# Substitutions in a nanobody directed at MBF1

The target is the transcription factor MBF1 from Pleistophoridae, or possibly one domain of it: MSDQDTKPLIIKKYVKKSVKQEEEVSRLVKLDVKGTKIMVHARENMKMTQKDLAGKINKPVSVVRDIEKGEEVERSVVEMVEKTLGVKVLGGK

The starting binder is a nanobody of 115 residues: QVQLQESGGGLVQAGGSLRLSCAASGSDLSKGMVTWYRQAPGKQREWVATMNSNGNTFYASSVEGRFTLSRDNAKNTVYLQMNSLKPEDTAVYYCNLFLDLNQYWGQGTQVTVSS

This is the structural model for those sequences.
Amino acid sequence: MSDQDTKPLIIKKYVKKSVKQEEEVSRLVKLDVKGTKIMVHARENMKMTQKDLAGKINKPVSVVRDIEKGEEVERSVVEMVEKTLGVKVLGGK
Amino acid sequence: QVQLQESGGGLVQAGGSLRLSCAASGSDLSKGMVTWYRQAPGKQREWVATMNSNGNTFYASSVEGRFTLSRDNAKNTVYLQMNSLKPEDTAVYYCNLFLDLNQYWGQGTQVTVSS
């Protein structure tokens, strides 16, 4: 009794990884021009540098800089910014 | 036409309290960011406190624990309750609304705290 066929186990594991990766990618967002201006205004109004905000959300300063440039970032990171600053920046018209 | 009107300023002894009001017409304050600033003679305007559109409040360290923001949506008004007032709090207090990328200012209300 030798276990010579491990293909199905490997394939099942790989398929689960692939589906999970696609779900994680689908959670990327970016701010439009209005959203970035709201974020910058709120942060500067409270006398916070980008570094100050990054520290409060426990992220590198480059993450805050990228969000304010309108780059794609994880939705969860934007939600931390929204909670910290008390503003809505996604779809906030 | 958006207009803001501050009220509630006056002369008070140190340790006393005042409640400032910022009433809006022509807009819904709850959709924007409402900020109180103050300016003493010869000094730059200073951030005091902000209520953001989701109702969260933030305070400058010099006033935290003594000043409290609240909002009455039915009256379209934000309040600044100022307790344990100090002579250093003497200033003209301005209300600012940031809404839809525009800023609106009231004309200010004088607060004078005597020792």

The site is largely helical, taking in target residues from Lys34 to Lys47 and a second stretch around Leu85 and Gly86. The nanobody's CDR3 loop meets the target's Lys34, Lys37, Ile38 and His41, while CDR1 lies against His41 and Ala42, and CDR2 reaches Met46 and the second stretch. The binder's Thr35, Tyr37 and Thr50 form hydrogen bonds with target Asn45.

Every structure and every statement about binding here comes from prediction, not measurement. Residues are numbered sequentially along each chain, without an antibody numbering scheme. Each variant is made from the best design so far, called the parent sequence.

Variant 1. Phe98Leu replaces a CDR3 ring that rests against target Ile38 and His41. The binder bearing it is predicted to engage the target about as tightly as the parent sequence does, and the substitution is not kept. The pose shifts, with Leu98 meeting target His41 and Ala42. Binder Ser53 gains a hydrogen bond to the backbone of target Gly86, while binder Thr50 loses its bond to target Asn45, so gains and losses may cancel.

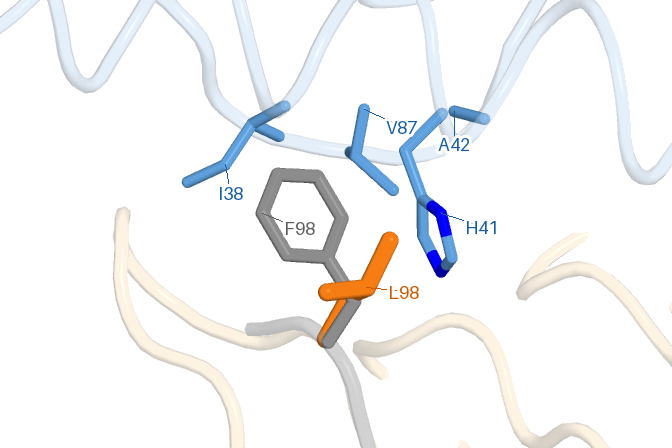
Phe98Leu is shown with the old binder laid onto the new pose, the old side chain in gray, the new one in orange, and target Ile38, His41, Ala42 and Val87 in blue. Throughout, dashed lines are the polar contacts of just the one model drawn; the text follows the consensus of the predictions, so the two can differ.

Variant 2. Leu101Ile alters the CDR3 residue lying against target Lys34 and Lys37. Relative to the parent sequence, predicted binding deteriorates sharply. No reliable pose emerges, so the new contacts are unknown. Isoleucine is just as hydrophobic as leucine but branches closer to the backbone, which this loop may accommodate poorly.

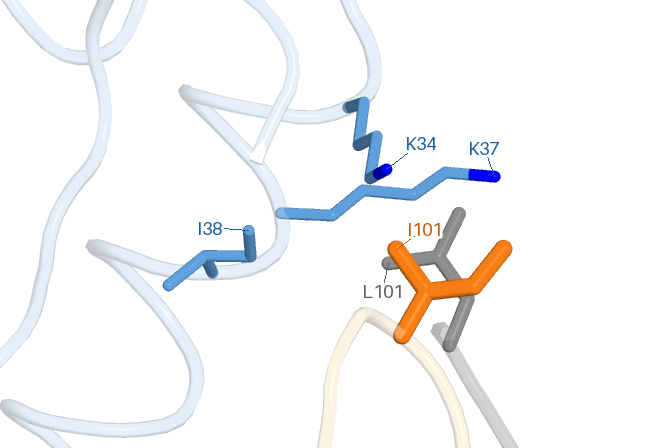
Leu101Ile is shown beside target Lys34, Lys37 and Ile38.

Variant 3. Leu101Glu puts a negative charge where leucine touches the same target lysines. The model suggests that this variant binds far less strongly than the parent sequence. It cannot be placed with confidence, so there is no evidence for the salt bridge one might expect. A nearby opposite charge does not guarantee a gain.

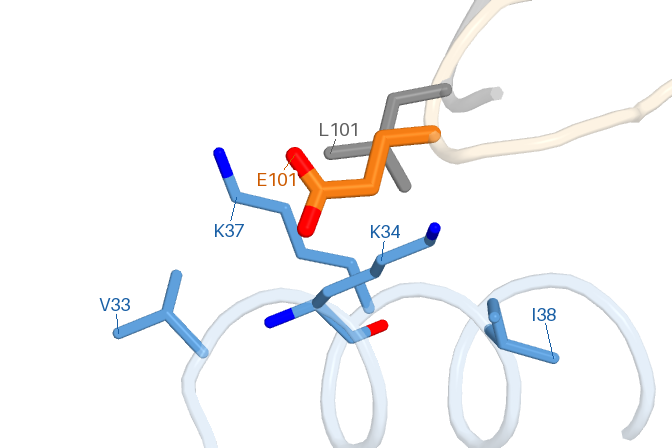
Leu101Glu appears with target Val33, Lys34, Lys37 and Ile38.

Variant 4. Asn56Pro and Leu101Phe change a CDR2 contact with target Gly86 and the CDR3 contact with target Lys34 and Lys37. The binder bearing both is expected to engage the target less tightly than the parent sequence does. Its pose is uncertain. Proline could strain one loop or the ring could crowd the other, and their effects cannot be separated.

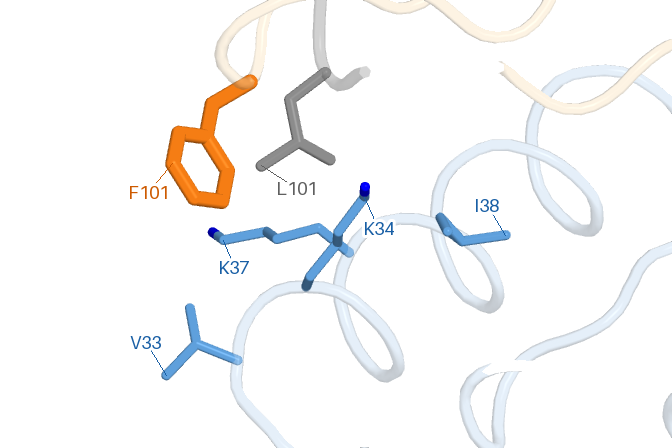
Leu101Phe is shown near target Val33, Lys34, Lys37 and Ile38.

Variant 5. Leu29Ile changes a CDR1 residue that has no consistent contact with the target. Computed binding falls far below that of the parent sequence. There is no dependable pose, and contacts do not explain the loss. One possibility is that Leu29 supports the shape of its own loop.

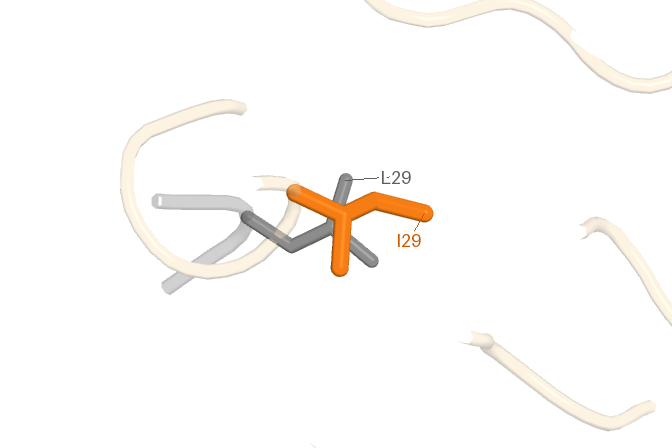
Leu29Ile is shown with no target residue near enough to draw.

Variant 6. Leu101Asn swaps the leucine beside target Lys34 and Lys37 for a polar amide of similar size. In the prediction, this variant binds much less strongly than the parent sequence. Its position on the target is unresolved. An amide may be a poor partner for the hydrocarbon stems of those lysines.

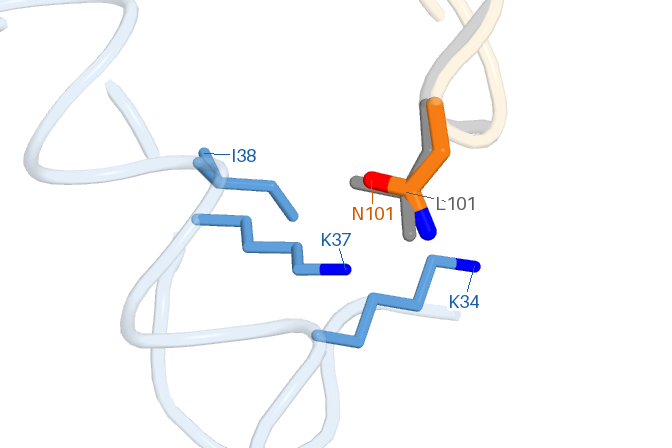
Leu101Asn is laid onto the earlier design's pose, beside target Lys34, Lys37 and Ile38.

Variant 7. Leu101Gln brings a longer amide to the same contact with target Lys34 and Lys37. The resulting binder is predicted to hold the target far less tightly than the parent sequence does. Again there is no trustworthy pose to inspect, but extra reach does not appear to make an amide suitable here.

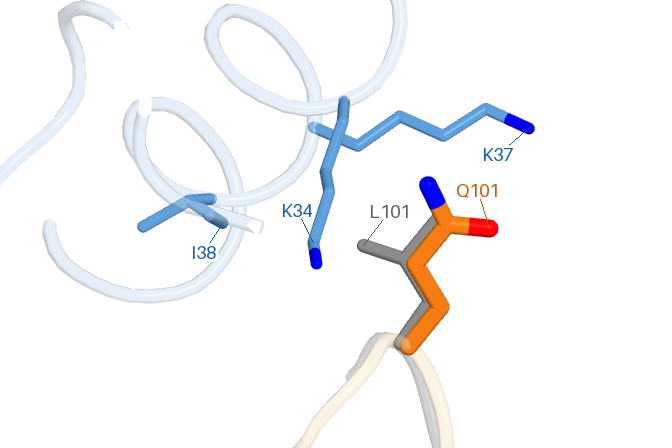
Leu101Gln is overlaid on the earlier design's pose, with target Lys34, Lys37 and Ile38.

Variant 8. Met33Leu replaces the CDR1 methionine that sits against target His41 and Ala42. Predicted binding improves, and this variant becomes the parent sequence. Leu33 touches target Ala42 and Val87, although binder Asn52 and Asn54 give up some contact with the target's Leu85 to Val87 stretch. A shorter, less flexible hydrophobic side chain may fit this patch at a lower cost in lost motion.

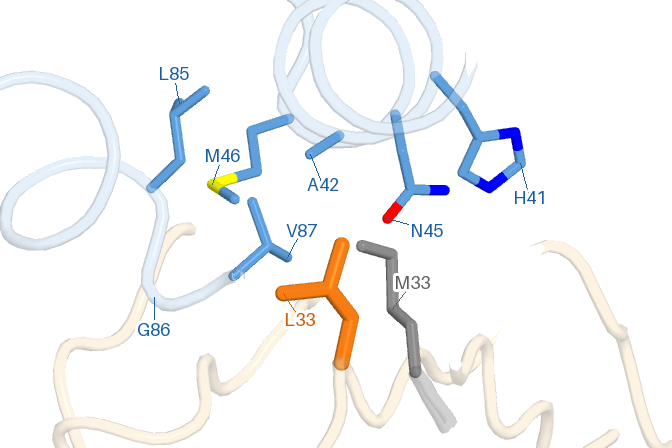
Met33Leu is shown among target residues including His41, Ala42, Met46 and Val87.

Variant 9. Thr35Lys changes a CDR1 residue that forms a hydrogen bond with target Asn45. The model has this variant binding far less strongly than the parent sequence. It yields no convincing pose. A long, charged side chain probably fits badly in a space that suits a small hydroxyl-bearing one.

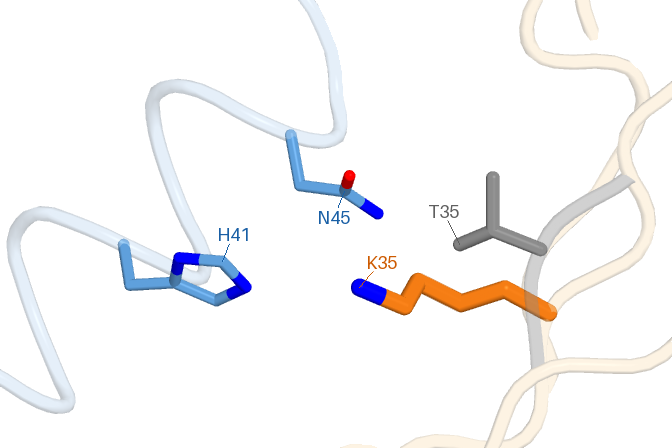
Thr35Lys appears beside target His41 and Asn45.

Variant 10. Asn54Lys replaces a CDR2 amide that, in the current parent sequence, forms a hydrogen bond with the backbone of target Lys83. The binder bearing it is expected to engage the target much less tightly. With the pose uncertain, plausible causes include losing that short-range bond and bringing positive charge close to a target lysine.

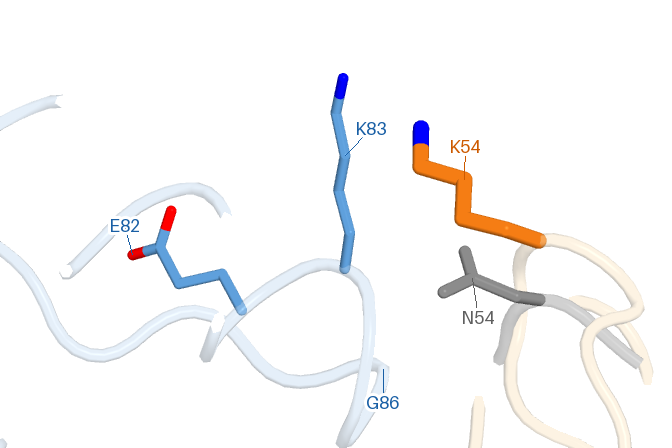
Asn54Lys is shown with target Glu82, Lys83 and Gly86.

Variant 11. Leu101Asn returns, now alongside Leu33, in a binder whose Leu101 touches target Lys34, Lys37 and Ile38. Relative to the parent sequence, modelled binding deteriorates. The new contacts cannot be read reliably, but the amide is disfavored with either methionine or leucine at binder position 33.

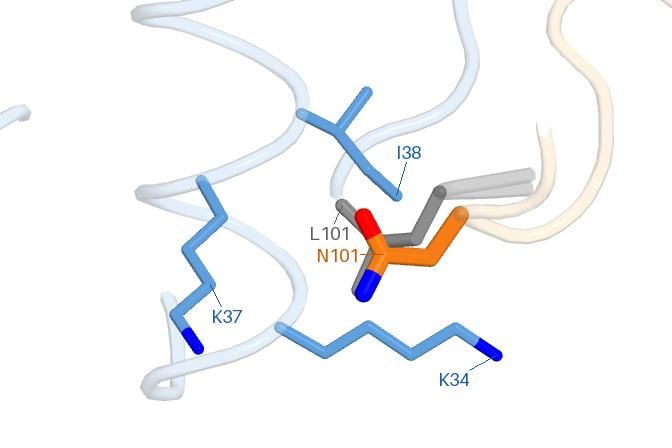
Leu101Asn is drawn next to target Lys34, Lys37 and Ile38.

Variant 12. Phe58Val trades the CDR2 ring resting on target Met46 for a small branched side chain. This variant is predicted to bind far more strongly than the parent sequence and takes its place. Val58 contacts both Met46 and Lys47 of the target. Binder Thr50 gains a hydrogen bond to the backbone of target Asn45, and binder Asn52 meets target Met46. Removing the ring may let CDR2 settle closer, outweighing the loss of the bonds from binder Thr35 and Tyr37 to target Asn45.

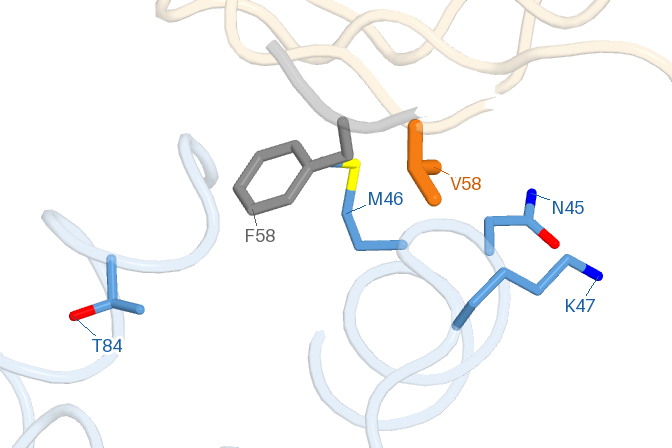
Phe58Val is shown with target Asn45, Met46, Lys47 and Thr84.

Variant 13. Thr57Pro and Val58Tyr alter neighbors in CDR2, where the threonine only grazes target Met46 and the valine lies against target Met46 and Lys47. The binder bearing both is computed to engage the target far less tightly than the parent sequence does. Pro57 makes no lasting contact, while Tyr58 touches target Met46 and bonds to the backbone of target Thr84. The surrounding contacts largely revert to those seen with Phe58, which suggests that a ring is unwelcome here, though proline may contribute too.

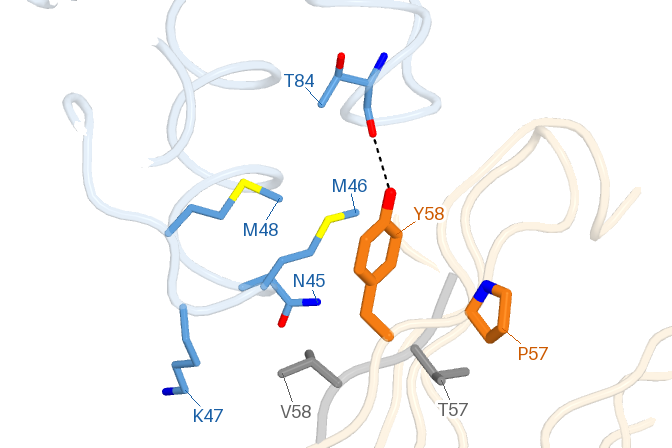
Val58Tyr and Thr57Pro appear with target Asn45, Met46, Lys47, Met48 and Thr84.

Variant 14. Leu33Asp and Asp100Ala replace a CDR1 contact with target Ala42 and a CDR3 salt bridge to target Lys34. Against the parent sequence, predicted binding drops steeply. No pose is well supported. Placing a charge on a nonpolar patch could be costly, as could removing the aspartate from CDR3, but neither change is tested alone.

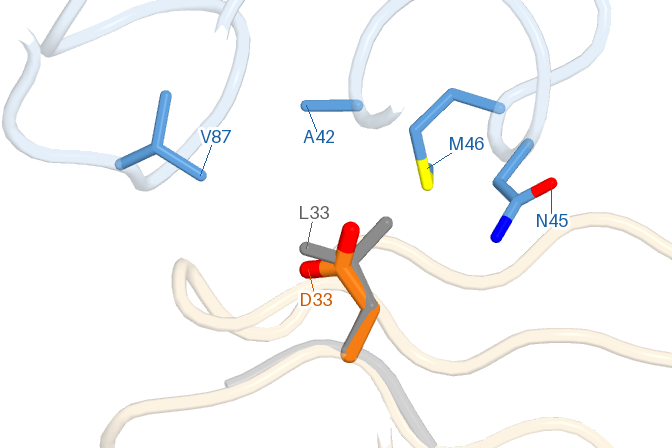
Leu33Asp is laid onto the earlier design's pose, near target Ala42, Asn45, Met46 and Val87.

Variant 15. Phe98Ser and Asp100Met change the CDR3 ring on target Ile38 and His41, along with the aspartate paired with target Lys34. This variant is expected to bind far less strongly than the parent sequence. Ser98 touches target His41 and forms a hydrogen bond with it, while Met100 reaches target Ile38. These contacts apparently do not make up for the combined loss of the broad ring and the aspartate.

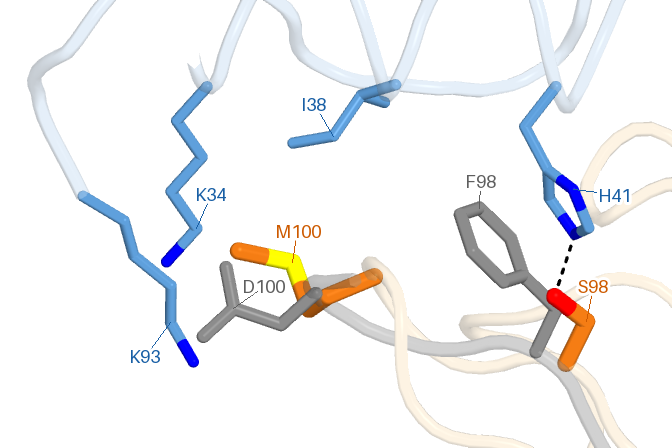
Asp100Met and Phe98Ser are shown with target Lys34, Ile38, His41 and Lys93.

Variant 16. Asn54Gln lengthens the amide bonded to the backbone of target Lys83, and Phe98Arg replaces the ring on target Ile38 and His41. The binder bearing them is predicted to engage the target less tightly than the parent sequence does. Gln54 rests on target Gly86 without the backbone bond. Arg98 forms a hydrogen bond with target His41 but leaves target Ile38, and the salt bridge from binder Asp100 also disappears. Either substitution could account for the decline.

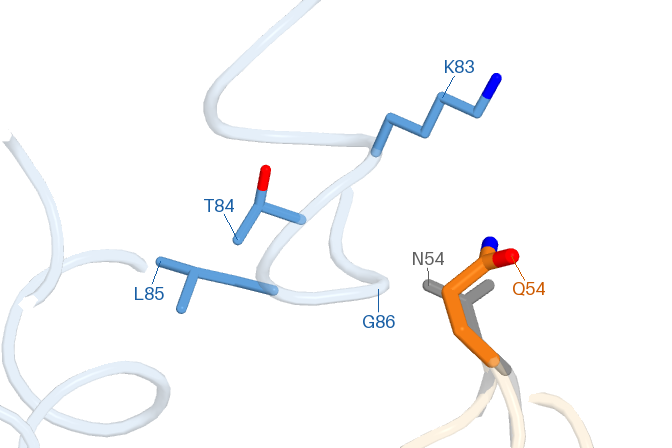
Asn54Gln appears beside target Lys83, Thr84, Leu85 and Gly86.

Variant 17. Thr50Ala shortens a CDR2 residue that touches target Asn45 and Met46 and bonds to the former's backbone. With it, Leu101Gly removes the side chain lying on target Lys34, Lys37 and Ile38. Computed binding improves, and both substitutions enter the parent sequence. Each new residue only brushes the target, and binder Asp100 loses its salt bridge, but binder Thr35 and Tyr37 regain their hydrogen bonds to target Asn45. Less bulk may allow better seating around that asparagine, and glycine may permit a loop shape unavailable to the earlier replacements at binder position 101. Neither substitution can be credited alone.

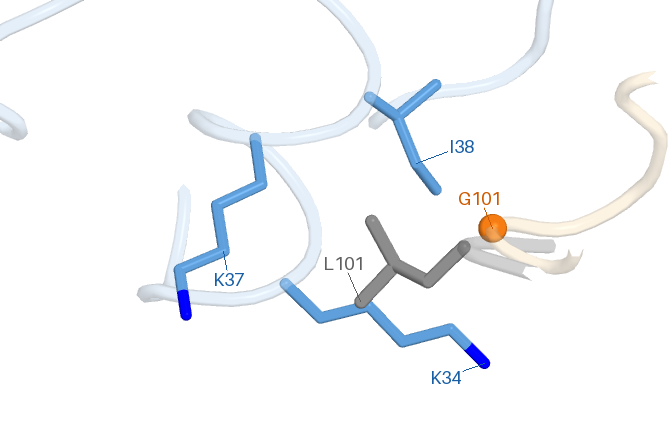
Leu101Gly is shown with target Lys34, Lys37 and Ile38.

Variant 18. Gln103His changes a CDR3 residue in only glancing contact with target His41. The model suggests that this variant binds about as strongly as the parent sequence, which is retained. His103 lies against target His41, while binder Trp47 loses a hydrogen bond to target Asn45, possibly an even trade.

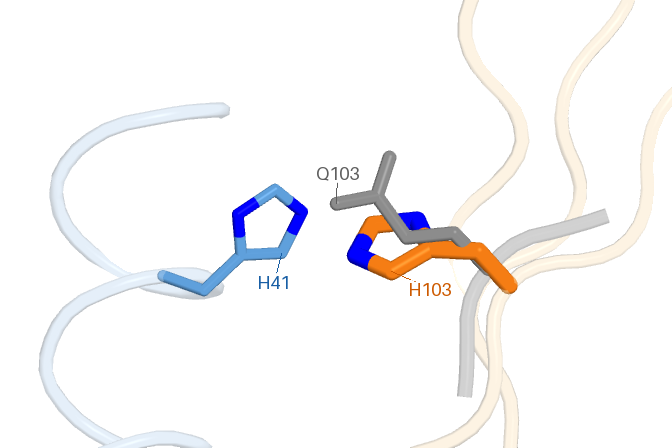
Gln103His is drawn beside target His41.

The best design overall carries Met33Leu, Thr50Ala, Phe58Val and Leu101Gly. Its interface is modelled with confidence, and its predicted binding is far better than that of the starting nanobody.

Its sequence is: QVQLQESGGGLVQAGGSLRLSCAASGSDLSKGLVTWYRQAPGKQREWVAAMNSNGNTVYASSVEGRFTLSRDNAKNTVYLQMNSLKPEDTAVYYCNLFLDGNQYWGQGTQVTVSS

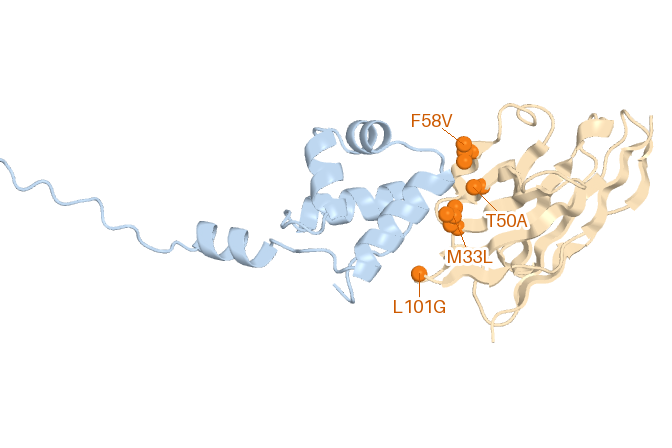
The whole final complex is shown with the target in pale blue, the binder in pale orange, and the side chains that differ from the start as orange spheres.

For this target, the predictions favor an interface centered on its Asn45, Met46 and Lys47. The binder's Thr35, Tyr37 and Trp47 offer uncharged hydrogen-bonding groups to target Asn45, flanked by compact hydrophobic side chains at binder positions 33 and 58. Small polar residues in CDR2, namely Asn52, Ser53 and Asn54, bond to the target backbone from Lys83 to Gly86. In CDR3, position 98 favors a sizable hydrophobic group against target His41, with phenylalanine retained and leucine comparable in the starting design. Alanine at binder position 50 and glycine at 101 are favored as a pair, even at the expense of the salt bridge to target Lys34.

The predictions argue against lysine at binder positions 35 and 54, an aromatic ring at 58, isoleucine at 29, and isoleucine, glutamate or an amide at 101. Aspartate at 33, polar residues at 98, prolines in CDR2 and replacements for Asp100 are also suspect, though they appear only in paired substitutions. Overall, a close fit around target Asn45 and Met46 seems to count for more in the predictions than larger side chains or added charge.